Side-chain swaps in a nanobody designed against thioredoxin

The target is thioredoxin from Bacillaceae.

Target sequence: MIDLSKEDIARFISTEKTGLIYFYTPICGTCQMASKMLEVVAQLTPTIKIGKADLNYMPELAKQFEVISVPCLLIIKDGVIVEKVFAFHSVLFLQDKVNQHLL

Starting nanobody, numbered sequentially along the chain: DVQLQASGGGSVQAGGSLRLSCVASQNIRNILIIGWYRQVPGSQRERVALIEGLDIDYAGSVEGRFTISRDNAKNSIYLQMNNLKPEDSAVYYCRAGGNNGYWGQGTQVTVSS

Predicted structure:
């Protein structure tokens, strides 16, 4: 997964417009497992852009995108957040979400 | 589909102000790309102002005079137009979404010298 700055997220929205943005913080206990699941999803769907962002460096995005907790996965299609996922469950669950919205 | 209804156009003398509104039929809080375009007869639609997630981008000809905003609670997109000039006369269209986004029906702005 690609590390995204706040500026990288802005560029993603204006140019790619479609993909996954994963928000985490270093002190988030469940984020290590969530990150591992998303790394597998990234390998299974190499045509889908997946980036990660440390919300501590961009707290204003929590309000703007309504990221109420971490881990949080934004699924974005053509400039629209089509789903926010807070409970990751499994690789299969995440893969099904990607397939439903993006494939 | 999202339906967009634009309003607030009209006739005004140069130097005047207008506020355009665009009301969406659905919740727009998750639409990251929203904006205003304008078109004069015989020309292509041109970008006036966009909100693209975190960034706001204005056409050079309107920067400093126009202000785009959104109110997600009212499902609305606004364009405040100050210090209007005759060359601002056009049909103004709101837009929501990316490459396959939705368009409003347009609202006419006429600025007389």
């Amino acid at each position: 997964m690609i590390d995204l700055s706040k500026e990288d997220i802005a560029r993603f929205i204006s140019t790619e417009k479609t993909g996954l943005i994963y928000f985490y913080t270093p002190i988030c206990g469940t984020c290590q497992m969530a990150s591992k699941m998303l790394e597998v999803v990234a390998q299974l769907t190499p045509t889908i852009k997946i980036g990660k962002a440390d919300l501590n460096y961009m707290p204003e995005l929590a309000k703007q995108f309504e990221v109420i907790s971490v881990p949080c996965l934004l699924i974005i299609k053509d400039g629209v957040i089509v789903e926010k996922v807070f409970a990751f469950h499994s690789v299969l669950f995440l893969q099904d979400k990607v397939n439903q919205h993006l494939l | 589909d999202v339906q967009l209804q634009a309003s607030g156009g009209g006739s005004v003398q140069a130097g005047g102000s207008l506020r355009l509104s665009c009301v969406a039929s659905q919740n727009i809080r998750n639409i990251l790309i929203i904006g205003w375009y304008r078109q004069v007869p015989g020309s292509q639609r041109e970008r006036v102002a966009l909100i693209e997630g975190l960034d706001i981008d204005y056409a050079g000809s309107v920067e400093g005079r126009f202000t785009i905003s959104r109110d997600n609670a009212k499902n609305s997109i606004y364009l405040q137009m100050n210090n209007l000039k005759p060359e601002d006369s056009a049909v103004y269209y709101c837009r929501a979404g990316g490459n396959n986004g939705y368009w409003g029906q347009g609202t006419q702005v006429t600025v007389s010298s």

All structures and binding effects here are inferred by computation, and none has been measured.

Q: The binder's Gly98, in CDR3, makes a backbone hydrogen bond with the target's Asp78. What does G98Y do to predicted affinity?

A: It lowers it sharply, so the starting design remains the reference, the design each step builds on. No reliable binding pose emerges, leaving no contacts to explain the loss.

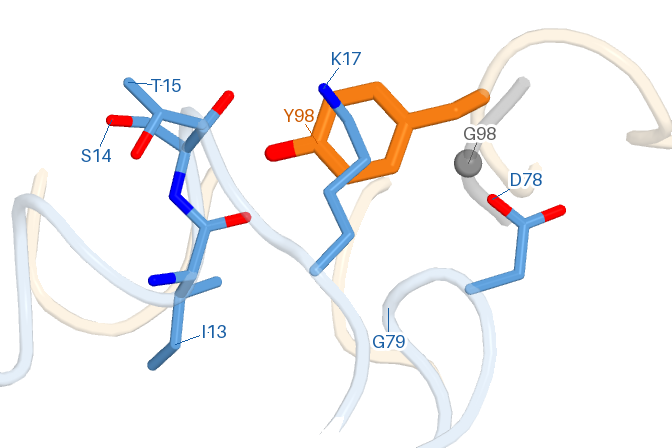
G98Y overlaid on the earlier pose near target Ile13, Lys17 and Asp78, with the old side chain gray, the new one orange and target residues blue. Here and below, any dashes link polar atoms that lie close in one sampled model; some don't hold up in repeat predictions, and the text doesn't count them.

Q: Asp55 in CDR2 only grazes the target's Ala10. Would the D55L variant bind more weakly than the reference, or more strongly?

A: Much more weakly, the prediction says, and it cannot be placed with confidence. So faint an original contact does not explain this.

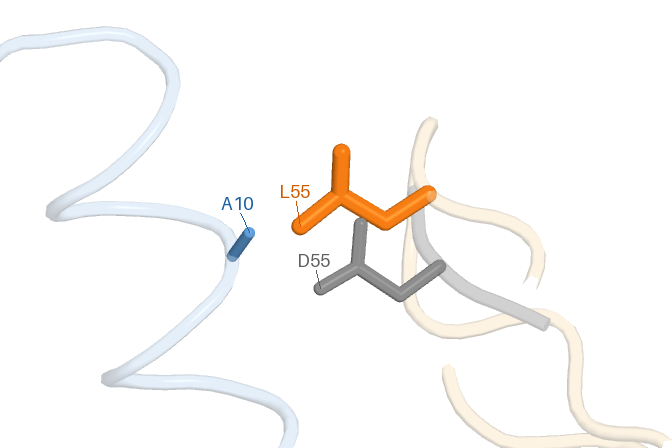
D55L beside target Ala10.

Q: In CDR1, Arg29 forms a salt bridge with target Glu66, while Asn30 rests against target Ile81 and bonds to its backbone. Is R29H with N30Y likely to harm binding?

A: Yes, severe harm is predicted, with no dependable pose. Histidine is shorter than arginine and mostly uncharged, so the salt bridge may be lost, but either swap could be responsible.

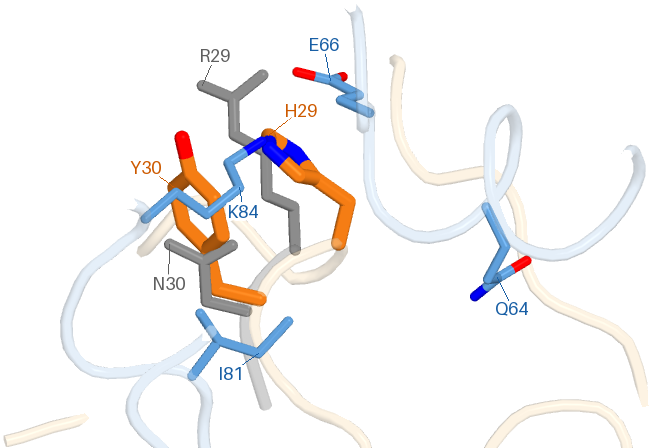
R29H and N30Y with target Gln64, Glu66, Ile81 and Lys84.

Q: Leu32 in CDR1 nestles among the target's Ile13, Phe65, Ile76, Gly79 and Ile81, and shares a backbone hydrogen bond with Gly79. What does L32Q do to affinity?

A: Computed affinity falls steeply, and the binding mode becomes uncertain. A polar amide probably finds too few hydrogen-bond partners in this oily pocket to repay the cost of leaving water.

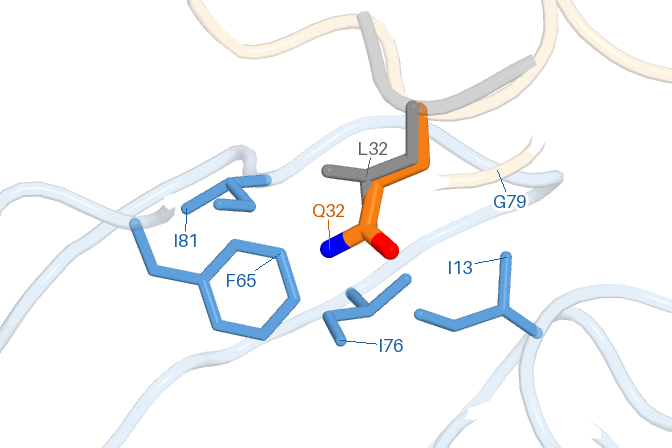
L32Q overlaid on the earlier pose among target Ile13, Phe65, Ile76 and Ile81.

Q: The backbone of Gly53 in CDR2 bonds to target Gln64, and that of Gly98 in CDR3 to target Asp78. Would a variant with G53V and G98Y bind more weakly than the reference, or more strongly?

A: More strongly, as modelled, and it becomes the reference. The pose shifts. Val53 meets the target's Ala10, Ile13 and Phe65, while Tyr98 lies against its Ile13, Ser14, Lys17, Asp78 and Gly79 and keeps the backbone bond.

Elsewhere, the binder's Arg29 gains a hydrogen bond to the backbone of target Lys63, and framework Asn72 gains one to target Gln64, while the binder's Ile31 and Ile33 lose packing. Since G98Y alone fares badly, valine's hydrophobic contacts may favor a pose that accommodates the ring.

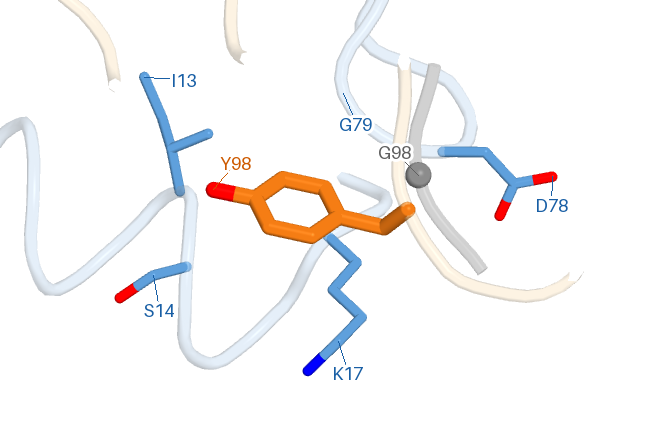
G98Y with target Ile13, Ser14, Lys17, Asp78 and Gly79.

Q: Ile28 in CDR1 just brushes target Gln64. Is I28M likely to be harmful to binding?

A: No, it is predicted to be neutral, and the reference stays. Methionine makes the same marginal contact, which suggests that neither side chain adds much to the interface.

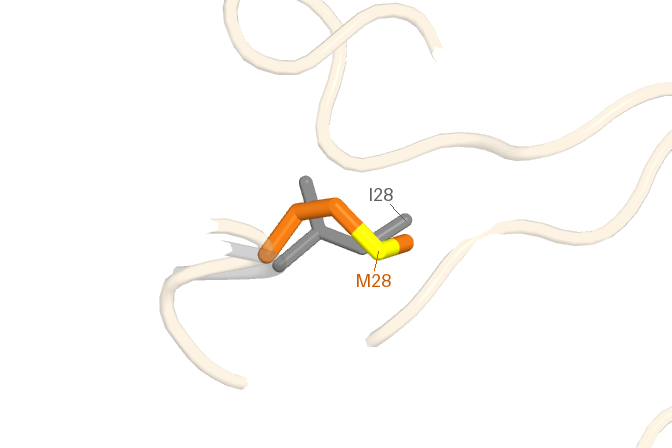
I28M, with no target residue near enough to draw.

Q: The binder's Asn30 sits against target Ile81, and its Tyr98 covers the target patch around Ile13, Lys17 and Asp78. What do N30W and Y98D together do to affinity?

A: They lower predicted affinity greatly. Trp30 keeps the Ile81 contacts and also reaches the target's Phe65, Glu66 and Lys84. Asp98 touches only target Lys17 and Asp78, and the binder's Asn99 loses its hydrogen bond to Asp78. Repulsion between the two aspartates and the missing ring plausibly outweigh the added packing, though this step does not separate the swaps.

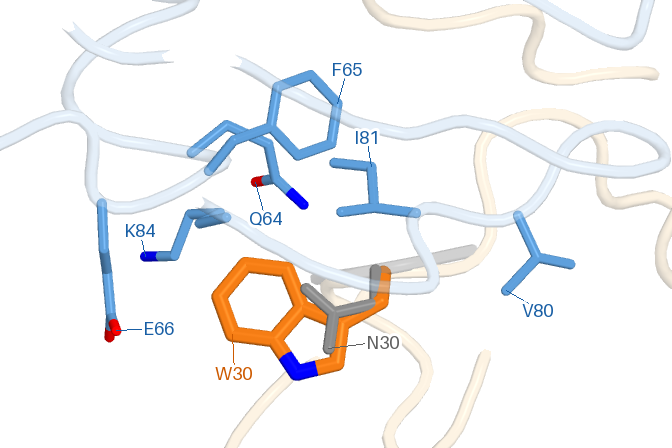
N30W with target Phe65, Glu66, Ile81 and Lys84.

Q: The binder's Arg29 holds target Glu66 and the Lys63 backbone, and Leu54 in CDR2 leans on target Glu60, Leu61 and Gln64. Would R29Y with L54I make binding weaker or stronger?

A: Far weaker is the prediction, with no trustworthy pose. Tyrosine cannot form arginine's salt bridge, a possible cause, but this step alone cannot clear L54I.

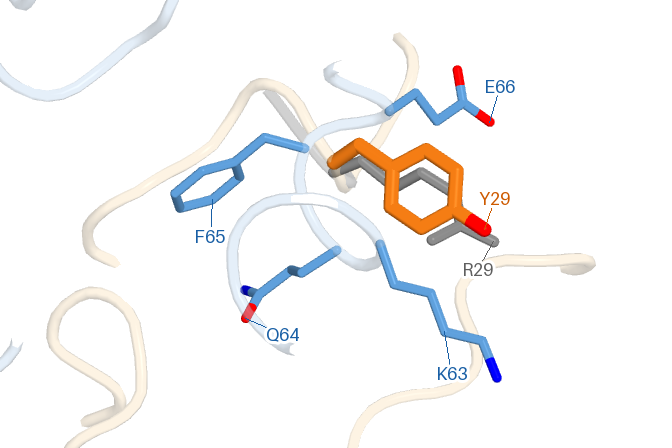
R29Y with target Lys63, Gln64, Phe65 and Glu66.

Q: Ile33 in CDR1 now makes only a glancing contact with target Gly79. Is I33A likely to harm binding?

A: No, it is predicted to help, and the variant becomes the reference. Ala33 still only skims Gly79, but the binder's Val53 gains a contact with target Ile9. Trimming a bulky, little-used side chain may let the neighboring loop settle closer.

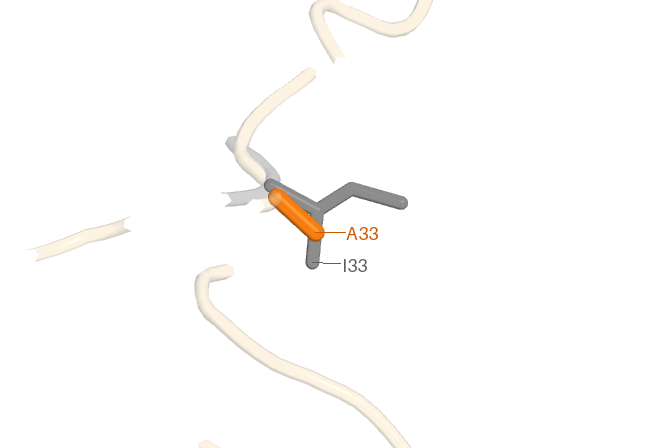
I33A, with no target residue near enough to draw.

Q: The binder's Arg29 pairs with target Glu66 and now bonds to the backbones of target Lys63 and Gln64. What does R29G do to affinity?

A: It lowers the computed affinity. Gly29 scarcely reaches the target's Gln64, Phe65 and Ile81, and the binder's Leu54 and Asn72 lose their hold on Gln64. New backbone bonds from its Ala33 and Val53 apparently cannot make up for arginine's charge and reach.

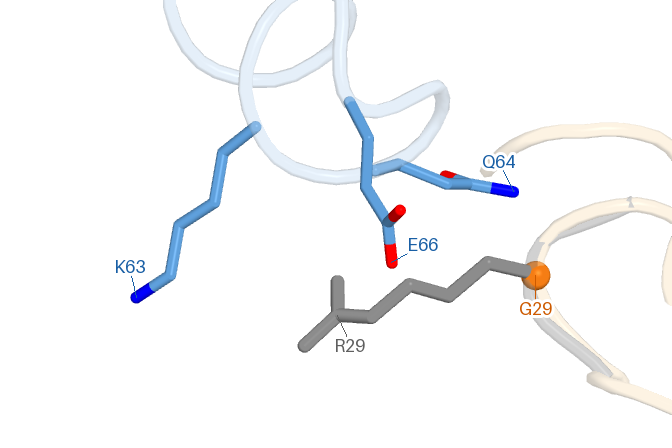
R29G with target Lys63, Gln64 and Glu66.

Q: Val53 in CDR2 fits against the target's Ile9, Ala10, Ile13 and Phe65. Would the V53G variant bind more weakly than the reference, or more strongly?

A: It is expected to bind much more weakly, and no convincing pose is found. This isolates the valine and echoes the first step: Tyr98 with glycine at 53 fares badly both times, probably because the hydrophobic patch goes unfilled.

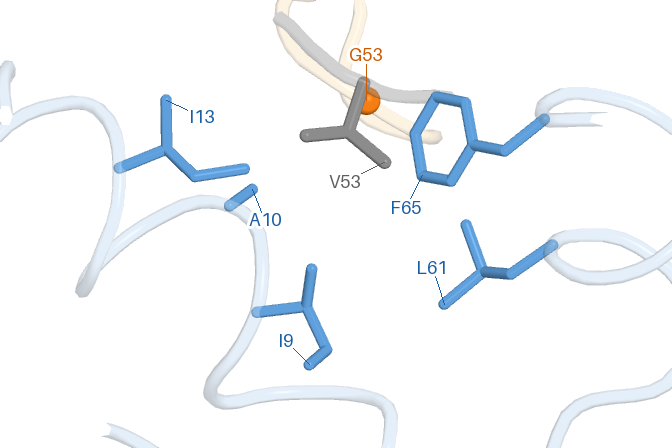
V53G overlaid on the earlier pose near target Ile9, Ala10, Ile13 and Phe65.

Q: Ala33 in CDR1 has just a light contact with target Gly79. Is A33G likely to be harmful to binding?

A: Yes, very harmful in the model, which cannot place the binder reliably. Contacts do not explain it. Glycine may leave the loop too flexible, whereas alanine restrains the backbone without isoleucine's bulk.

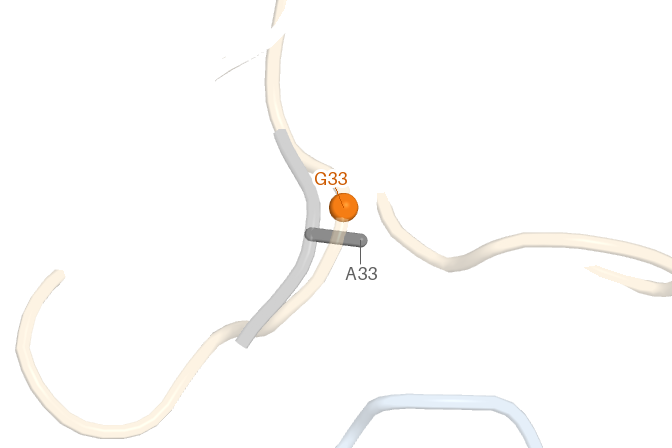
A33G overlaid on the earlier pose, with no target residue near enough to draw.

Q: Leu54 in CDR2 touches target Glu60, Leu61 and Gln64. What does L54I alone do to affinity?

A: Nothing meaningful; predicted affinity holds steady, and leucine stays. Ile54 keeps only the Leu61 contact, and the binder's Arg29 loses its bond to the Gln64 backbone, so the lost contacts seem dispensable. This points to R29Y as the trouble in the earlier pair, although the reference has since changed.

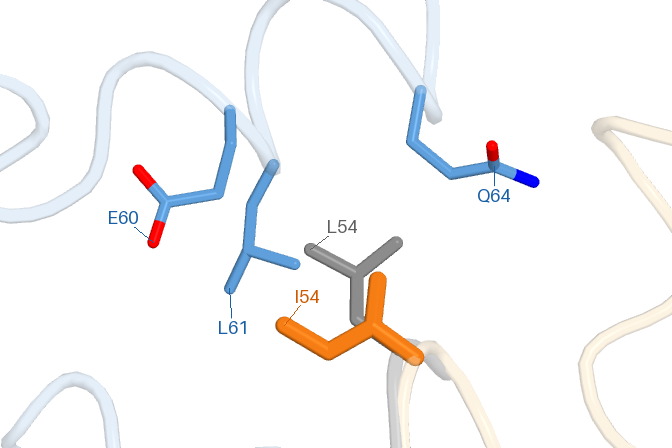
L54I with target Glu60, Leu61 and Gln64.

Q: Ile31 in CDR1 grazes target Gly79, while Val53 in CDR2 covers target Ile9, Ala10, Ile13 and Phe65. Would I31Q with V53E make binding weaker or stronger?

A: Much weaker, by computation, with no settled pose. Burying a charged glutamate against nonpolar residues is probably costly, though I31Q may contribute.

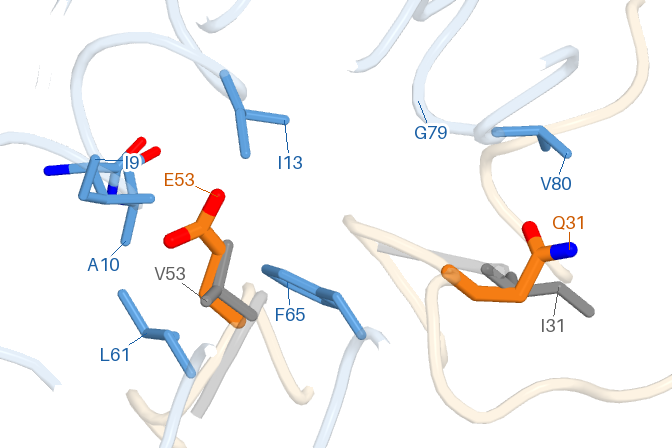
I31Q and V53E overlaid on the earlier pose near target Ile9, Ile13, Phe65, Gly79 and Val80.

Q: Arg29 in CDR1 engages the target's Glu66 side chain and its Lys63 and Gln64 backbones. Is R29T likely to harm binding?

A: Yes, harm is predicted. Thr29 rests against target Phe65 and Glu66 without a salt bridge, and the binder's Asn72 and Asn99 lose their hydrogen bonds to the target. As with glycine, new contacts seem a poor substitute for a long, positive side chain.

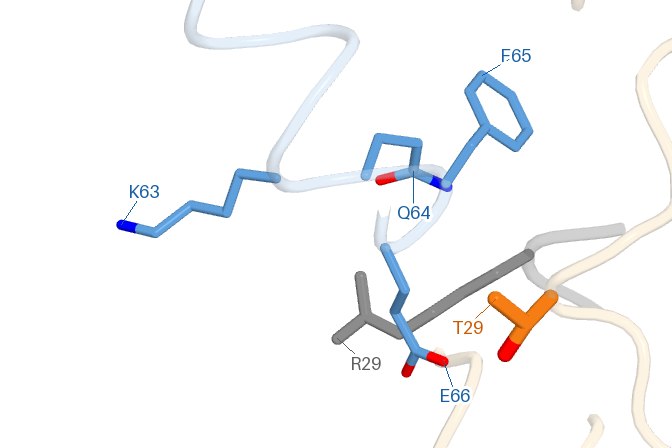
R29T with target Lys63, Gln64, Phe65 and Glu66.

Q: Tyr98 in CDR3 spans the target's Ile13, Ser14, Lys17, Asp78 and Gly79. What does Y98R do to affinity?

A: It cuts modelled affinity drastically and leaves the pose unresolved. Arginine could in principle pair with Asp78, but it may be repelled by Lys17 and lacks the aromatic ring that covers Ile13.

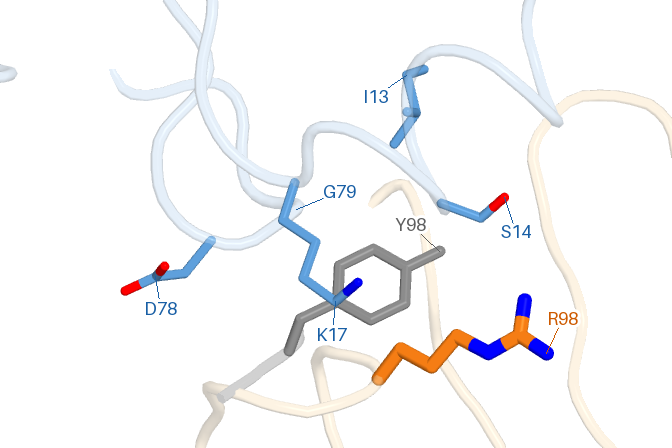
Y98R overlaid on the earlier pose near target Ile13, Lys17 and Asp78.

The best design carries I33A, G53V and G98Y. It has a confidently modelled interface and is predicted to bind far better than the start.

Final sequence: DVQLQASGGGSVQAGGSLRLSCVASQNIRNILAIGWYRQVPGSQRERVALIEVLDIDYAGSVEGRFTISRDNAKNSIYLQMNNLKPEDSAVYYCRAGYNNGYWGQGTQVTVSS

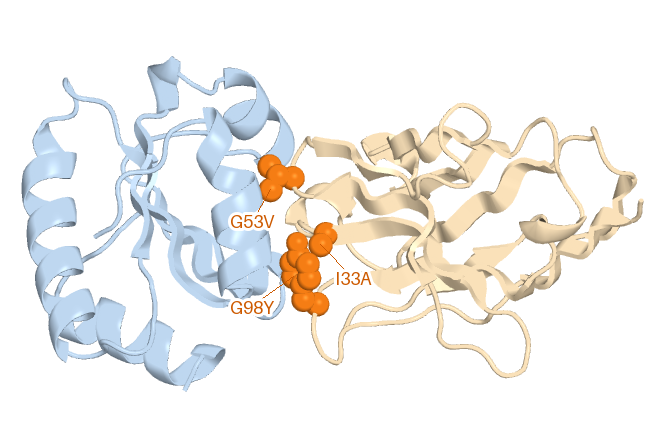
The final complex, with the target pale blue, the binder pale orange and the I33A, G53V and G98Y side chains as orange spheres.

The predictions favor a binder that covers the hydrophobic surface around the target's Ile13 and Phe65 with Leu32 and Val53, and sets the aromatic Tyr98 alongside, provided Val53 is present. They also favor a long, positive Arg29 facing target Glu66. Hydrogen bonds complete the interface: the backbones of binder Asn30, Leu32 and Tyr98 pair with target Ile81, Gly79 and Asp78, while binder Asn72 and Asn99 bond to target Gln64 and Asp78.

On the binder, position 33 does best with alanine among the residues tried, 28 tolerates methionine and 54 tolerates isoleucine. The predictions argue against a polar side chain at 32, either charge at 98, glycine at 33 or 53, small neutral residues at 29, leucine at 55 and, less certainly, a negative charge at 53.